The target is a DUF7674 family protein from Kitasatospora, possibly a single domain of it.

Target sequence: MATPDWCRQILAISDLLSVDETLPGTLLASSLGDSFASHAHELTTLQCEQVLAVIENMLATGSEQDRAAAATGFLEALLDAWDRGFELRTVWSSFGPISRSYCLEWNEFSGIASPEWMHVKA

Starting antibody Fv, with heavy (H:) and light (L:) chains each numbered sequentially: VH: QVQLQQSGSELVRPGASVKLSCKASGYDFLDFFLHWVKQRPGQGLEWIGTIYPKNGKTYYDEKFKNKATLTVDTSSSTAFMQLSSLTSEDSAVYFCTRGGLGPLLGFGMKYWGQGTLVTVSA VL: QAVVTQESALTTSPGETVTLTCRSSTGAITTGNRVNWVQEKPDHFFTGLIGDTSNRFPGVPARFSGSLIGHKAALTITGAQTEDESVYFCALANSRSAVFGGGTKLTVL

Modelled complex:
Amino acid sequence: MATPDWCRQILAISDLLSVDETLPGTLLASSLGDSFASHAHELTTLQCEQVLAVIENMLATGSEQDRAAAATGFLEALLDAWDRGFELRTVWSSFGPISRSYCLEWNEFSGIASPEWMHVKA
Amino acid sequence: QVQLQQSGSELVRPGASVKLSCKASGYDFLDFFLHWVKQRPGQGLEWIGTIYPKNGKTYYDEKFKNKATLTVDTSSSTAFMQLSSLTSEDSAVYFCTRGGLGPLLGFGMKYWGQGTLVTVSA
Amino acid sequence: QAVVTQESALTTSPGETVTLTCRSSTGAITTGNRVNWVQEKPDHFFTGLIGDTSNRFPGVPARFSGSLIGHKAALTITGAQTEDESVYFCALANSRSAVFGGGTKLTVL
């Protein structure tokens, strides 16, 4: 499958970011999320904001397929990485409101108490 | 076109079990929660529970926690609900419906299966 | 457990505006309840109209709108059509549960 335009937008923000182009749809987006989580400490605040703005835009205005890939692929990859030690807090201020809502819902569904810093407005 | 095709009617004895199926097409089965709903004649709808096909995680309404078991077969894009220890109170039409991108109902119960009638003979 | 209450029946006429309401025994309905509105047509034909309180699903006629009014959720049909004669259910979600209302039978005469 061709890499979606919004994924290419994210890849253009930094050469550190990568995606597994052999994976379909949501799994491709998950690989991009894994790459972001692995390299976030090497990105500037502006770069993190640019990445998460693309995600927020896809959640707000994307096709059903793009919304699903952004949420269940990219954002869930960040949440999985958080369980393994990714410092989600350091990029949380860069999350848009739809992205934040998804993560809070996921925590509540999973029985995870959301930390106080996840409830602070950007 | 999104479709949820449910298995045919069941006539079963008290104390038995039945396994209902819901085959999904027209979307990426892994990306969306799938809910099961009960409708008894002349009564409203009761939410039974949900399953996230990506990881098989389930949540049940407390009333159904020891009655229903939700599973998926991702290779066939099919969800299943097993109802156990059947009584006359289990006679109903059962529906699958596609949920939203998050764990909550708020993003979509647009698409519904046609329903499966289960009759438990007294 | 929340009890979700809807009008049991409403009658309207073609071209009229009608509002169906949905209310919770546990308090005011908020955006956190992510209200869904679902239409049941004869022979168990269900389709969703509104999700997340006010988001009309693609392909749903613009005459359907969802909102919060006076601590209730509302489905408003602006300019009702004869094909809108149906049963309408609301559903309220919490983090780990969902509750349906009893349904409103809308008659369009």

All structures and binding effects described here are computed predictions rather than measurements.

Consider first H:Y52F, in CDR-H2. The tyrosine rests against and hydrogen-bonds to target E76 (target residues carry no prefix). Relative to the starting design, predicted affinity is sharply lowered, and no reliable pose emerges. Phenylalanine lacks only the hydroxyl, which suggests that the bond to E76 is important.

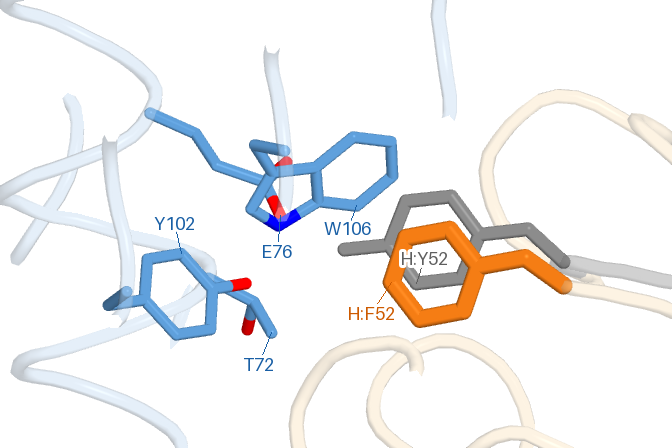
H:Y52F near target T72, E76, Y102 and W106, with the old side chain gray, the new one orange and target residues blue. Dashes in these pictures mark polar contacts in a single prediction; the text goes by what most predictions agree on, which may be fewer bonds.

H:G102T adds a side chain in CDR-H3, where glycine only grazes Y102. Following this mutation, the modelled complex is far less stable and has no dependable pose. The loop may need glycine's backbone freedom, or lack room for a branched residue.

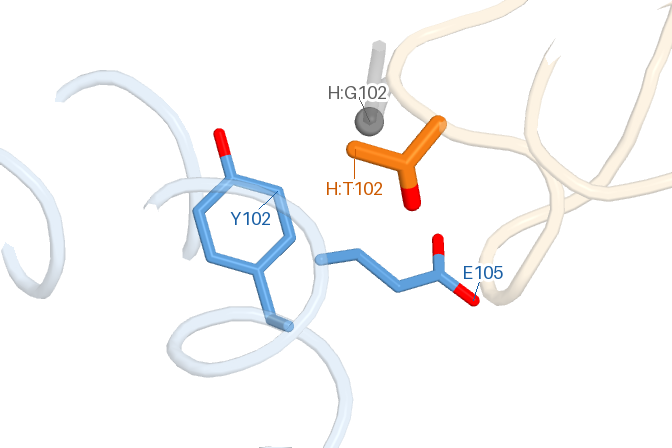
H:G102T beside target Y102 and E105.

The H:K54S candidate replaces a CDR-H2 lysine that forms a salt bridge with E76 and a hydrogen bond to the T72 backbone. Its predicted binding is judged much worse, with the placement left uncertain. Short, uncharged serine probably cannot replace either interaction.

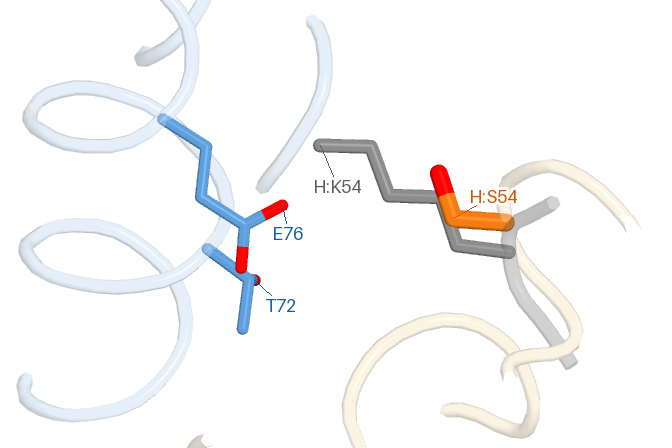
H:K54S with target T72 and E76.

Next consider H:F32E, in CDR-H1, where the ring lies against E64 and A68. Computed affinity drops steeply, and the candidate cannot be positioned with confidence. Trading a nonpolar surface for a negative charge beside E64 is a likely cause.

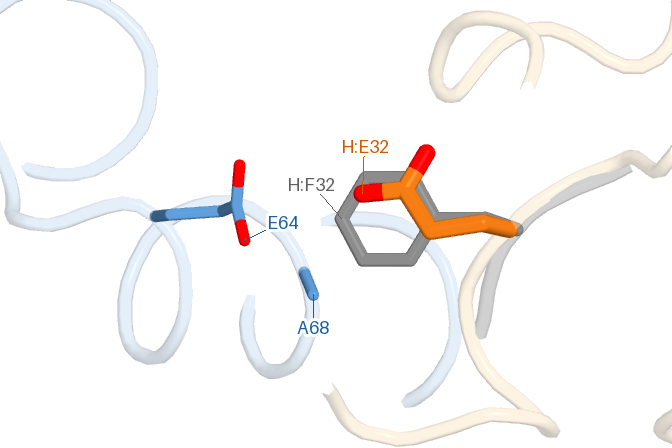
H:F32E with target E64 and A68.

H:L30T/L101I combines two mutations. H:L30, in CDR-H1, has no consistent target contact, while H:L101, in CDR-H3, leans on R67 and A68. The resulting complex is predicted to be more stable, and this candidate becomes the working design. H:T30 stays off the target and H:I101 keeps the same partners. Elsewhere, H:Y52 gains F109 and H:L104 gains S101 and Y102, while H:F32 leaves A68 and L:S95 leaves E108. A subtle reseating of the loops may be responsible, but neither mutation can be credited alone.

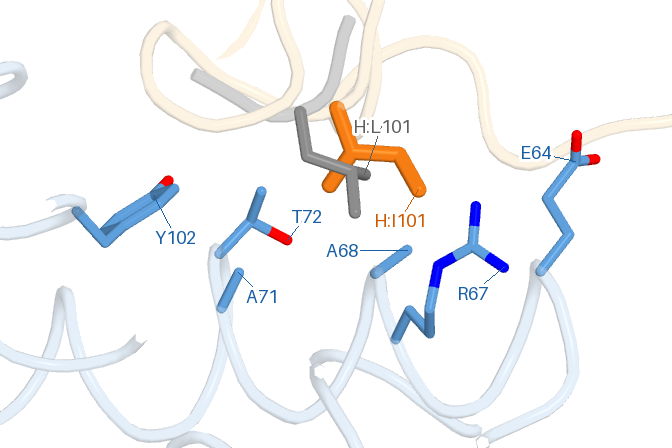
H:L101I among target E64, R67, A68, A71, T72 and Y102.

The H:D31L/G102V candidate alters a CDR-H1 aspartate that hydrogen-bonds to T26 and T72 and contacts A68, along with the glycine that brushes T72 and Y102. Its modelled binding is far worse than that of the working design, and no trustworthy pose is found. Leucine cannot make the side-chain hydrogen bonds, and valine resembles the threonine tried earlier, so either could account for the loss.

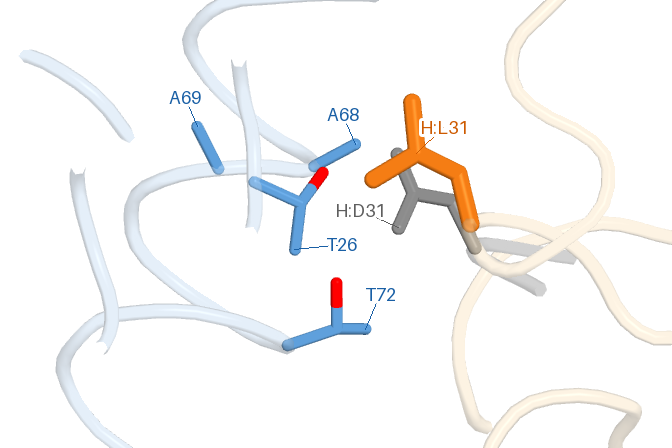
H:D31L near target T26, A68, A69 and T72.

Consider H:L104R, at a CDR-H3 leucine nestled against S101 and Y102. Expected affinity is greatly lowered, and the binding geometry is unresolved. Although acidic E105 is nearby, this spot seems to suit a compact nonpolar side chain better than a long charged one.

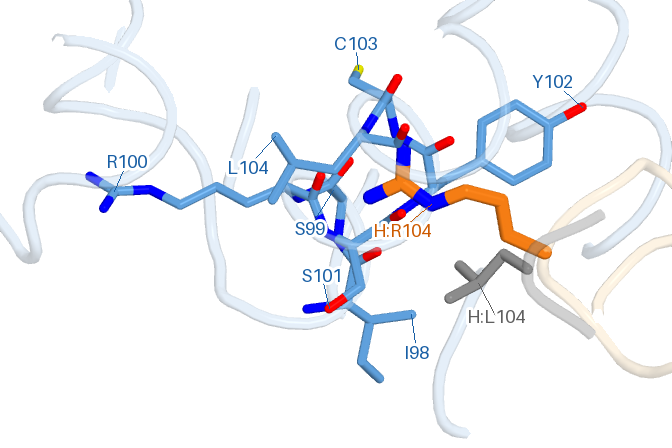
H:L104R beside target I98 to L104, including S101 and Y102.

H:Y59V shrinks a CDR-H2 tyrosine that contacts F109 and hydrogen-bonds to its backbone. Following this mutation, the computed complex is more stable, and the valine is carried forward. It gives up the hydrogen bond but still touches F109, which H:T50 now reaches too, and L:S95 returns to E108. H:D31 bonds to T72 through its backbone instead of its side chain, while H:P103 loses Y102 and H:L104 loses S101. The smaller residue plausibly lets F109 settle closer to the antibody.

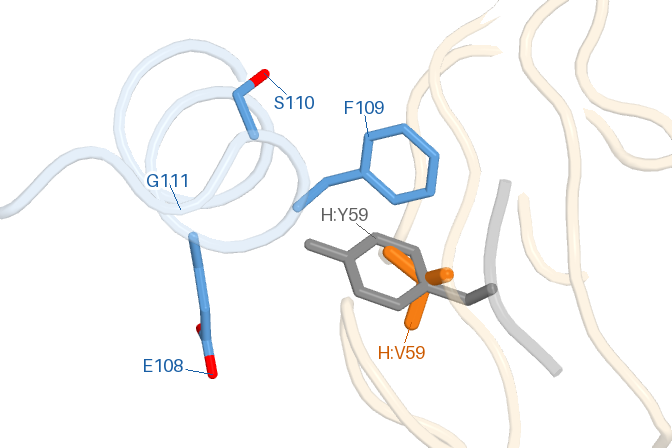
H:Y59V with target E108, F109, S110 and G111.

The H:L105R candidate changes a CDR-H3 leucine with no persistent target contact. Its predicted binding is judged much worse. Arginine forms a salt bridge with D83, hydrogen-bonds to N107 and touches I112, but the pose shifts, and H:D31 loses its packing against T26 and its bond to T72. The new contacts apparently do not repay the disturbance.

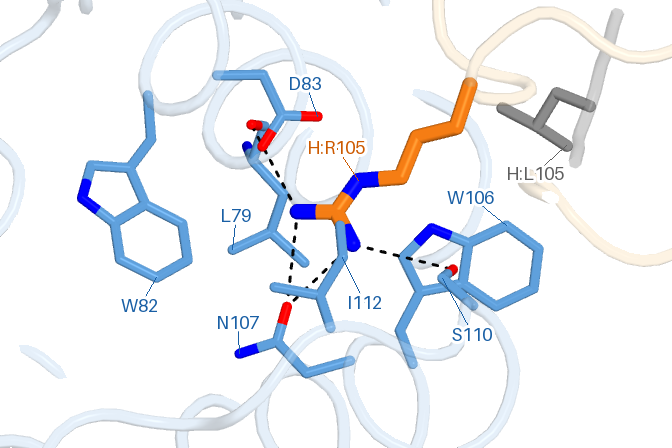
H:L105R near target W82, D83, W106, N107 and I112.

Now consider H:V59F together with L:N55D. The valine sits against F109, and the CDR-L2 asparagine makes no regular contact. Predicted affinity is lowered relative to the working design. H:F59 still meets F109 and L:D55 remains off the target, but H:T50 loses F109, H:K57 loses S110, and the salt bridge from L:R34 to E105 disappears. Renewed crowding at H:59 would fit the earlier tyrosine result, though the added light-chain charge may also contribute.

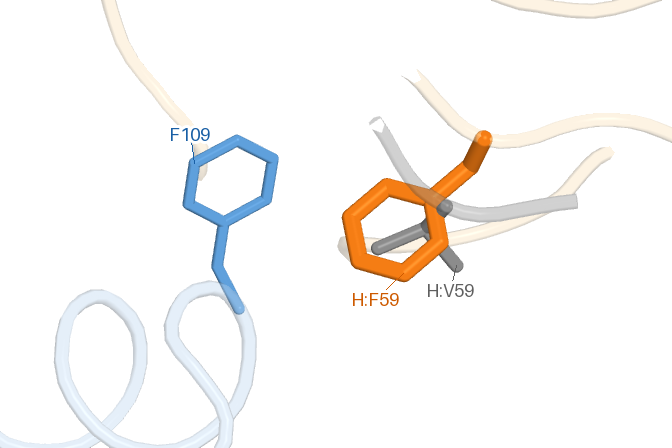
H:V59F against target F109.

H:P103F replaces the CDR-H3 proline lodged against E105, W106 and F109. With this mutation, the modelled complex is less stable. Phenylalanine contacts I98 and E105, abandoning both W106 and F109. H:I101 picks up E64, but H:D31 loses its backbone bond to T72. Proline's small, rigid ring probably fits this aromatic patch better.

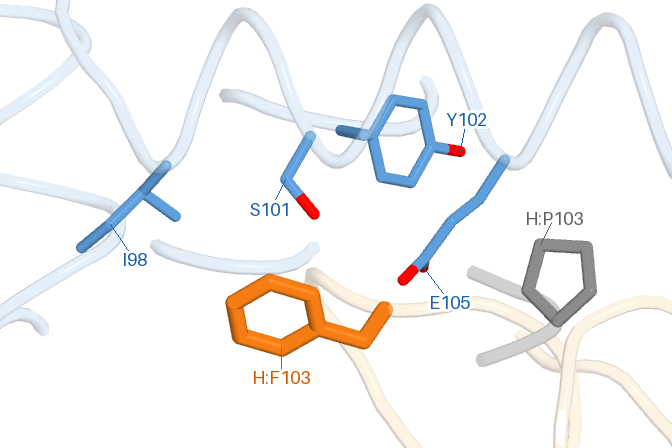
H:P103F with target I98, S101, Y102 and E105.

The H:F33I candidate removes a CDR-H1 ring that touches F109. Its computed binding is judged better, making it the working design. Isoleucine itself has no lasting target contact. However, H:D31 recovers its side-chain bond to T72 in place of the backbone one, and H:P103 and H:L104 gain contact with Y102, while H:T50 loses F109 and H:P103 loses E105. The benefit appears indirect, perhaps because less bulk lets neighbouring loops seat better.

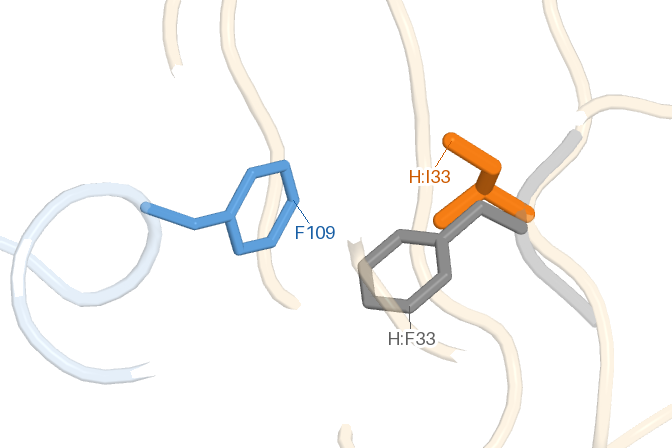
H:F33I near target F109.

Consider H:L104R in this background, where the leucine contacts Y102 and E105. Predicted affinity is again sharply lowered, with no credible pose. A possible charge pairing with E105 seems not to compensate for losing the leucine's packing.

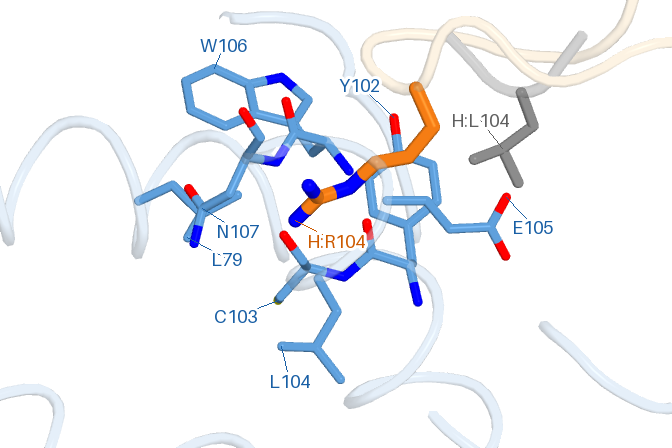
H:L104R near target L79, Y102, E105 and W106.

H:F32E also returns, with the phenylalanine now resting on E64 alone. Following the mutation, the modelled complex is far less stable and its arrangement uncertain. Repulsion between the two glutamates would explain the result in both backgrounds.

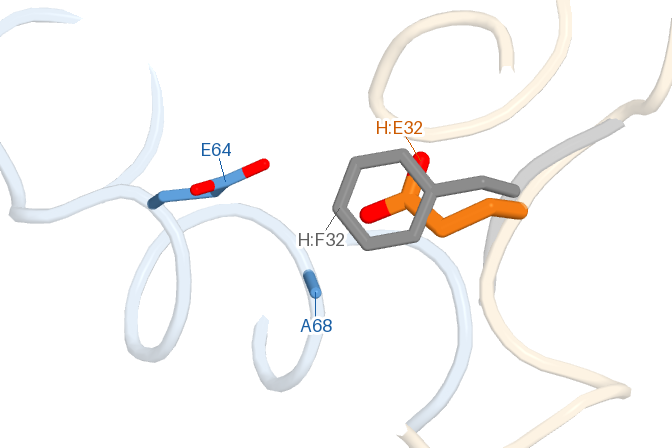
H:F32E beside target E64 and A68.

The H:D28Q candidate neutralizes a CDR-H1 aspartate that only skims T26. Its predicted binding is judged about equivalent, and the working design is kept. Glutamine finds no stable partner, consistent with a peripheral position that contributes little.

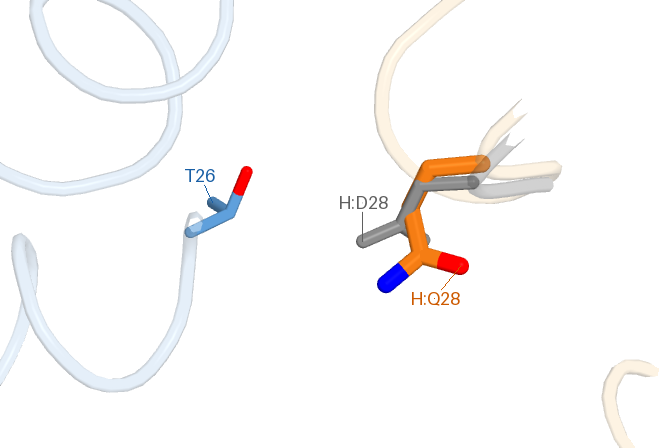
H:D28Q near target T26.

Consider H:Y52R, where the tyrosine hydrogen-bonds to E76 and lies against both E76 and F109. Computed affinity is greatly lowered. Arginine does form a salt bridge with E76, and it and H:I33 touch W106, while H:T50 regains F109 and H:P103 regains E105. Yet H:D31 loses its bond to T72, and H:P103 and H:L104 leave Y102. Together with H:Y52F, this suggests that the position needs both the ring and its hydroxyl.

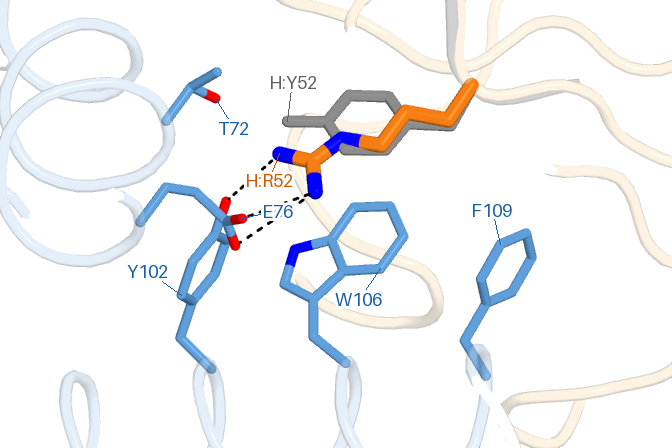
H:Y52R among target T72, E76, Y102, W106 and F109.

The best design overall carries H:L30T/F33I/Y59V/L101I. It has a confidently modelled interface and is predicted to bind far better than the starting antibody.

Final sequence: VH: QVQLQQSGSELVRPGASVKLSCKASGYDFTDFILHWVKQRPGQGLEWIGTIYPKNGKTVYDEKFKNKATLTVDTSSSTAFMQLSSLTSEDSAVYFCTRGGIGPLLGFGMKYWGQGTLVTVSA VL: QAVVTQESALTTSPGETVTLTCRSSTGAITTGNRVNWVQEKPDHFFTGLIGDTSNRFPGVPARFSGSLIGHKAALTITGAQTEDESVYFCALANSRSAVFGGGTKLTVL

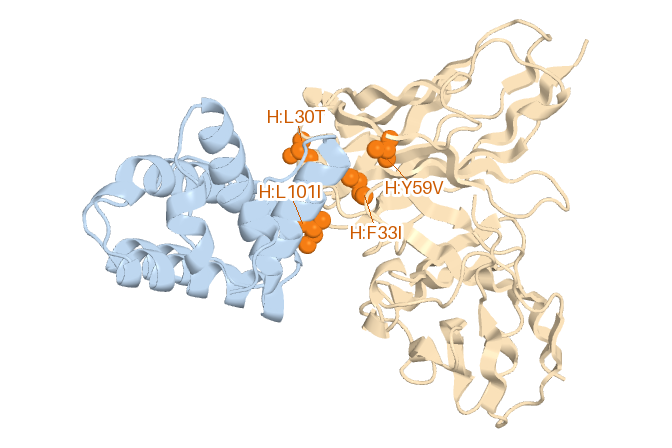
The whole final complex, with the target pale blue, the binder pale orange and side chains that differ from the start as orange spheres.

Against this largely helical surface, the predictions favor specific polar partners alongside compact nonpolar packing. E76 is best served by tyrosine at H:52 and lysine at H:54. H:D31 hydrogen-bonds to T26 and T72, although it was never mutated alone, and the untested H:R98 and L:R34 pair with E64 and E105. The patch formed by Y102, W106 and F109 suits proline at H:103 and leucine at H:104, with glycine preceding them at H:102. Phenylalanine at H:32 covers E64, and an aliphatic residue at H:101 covers R67 and A68.

Near F109, the predictions prefer isoleucine at H:33 and valine at H:59 to aromatic rings. They disfavor a negative charge at H:32, branched side chains at H:102, a large ring at H:103, and arginine at H:52, H:104 or H:105, even where it gains a salt bridge.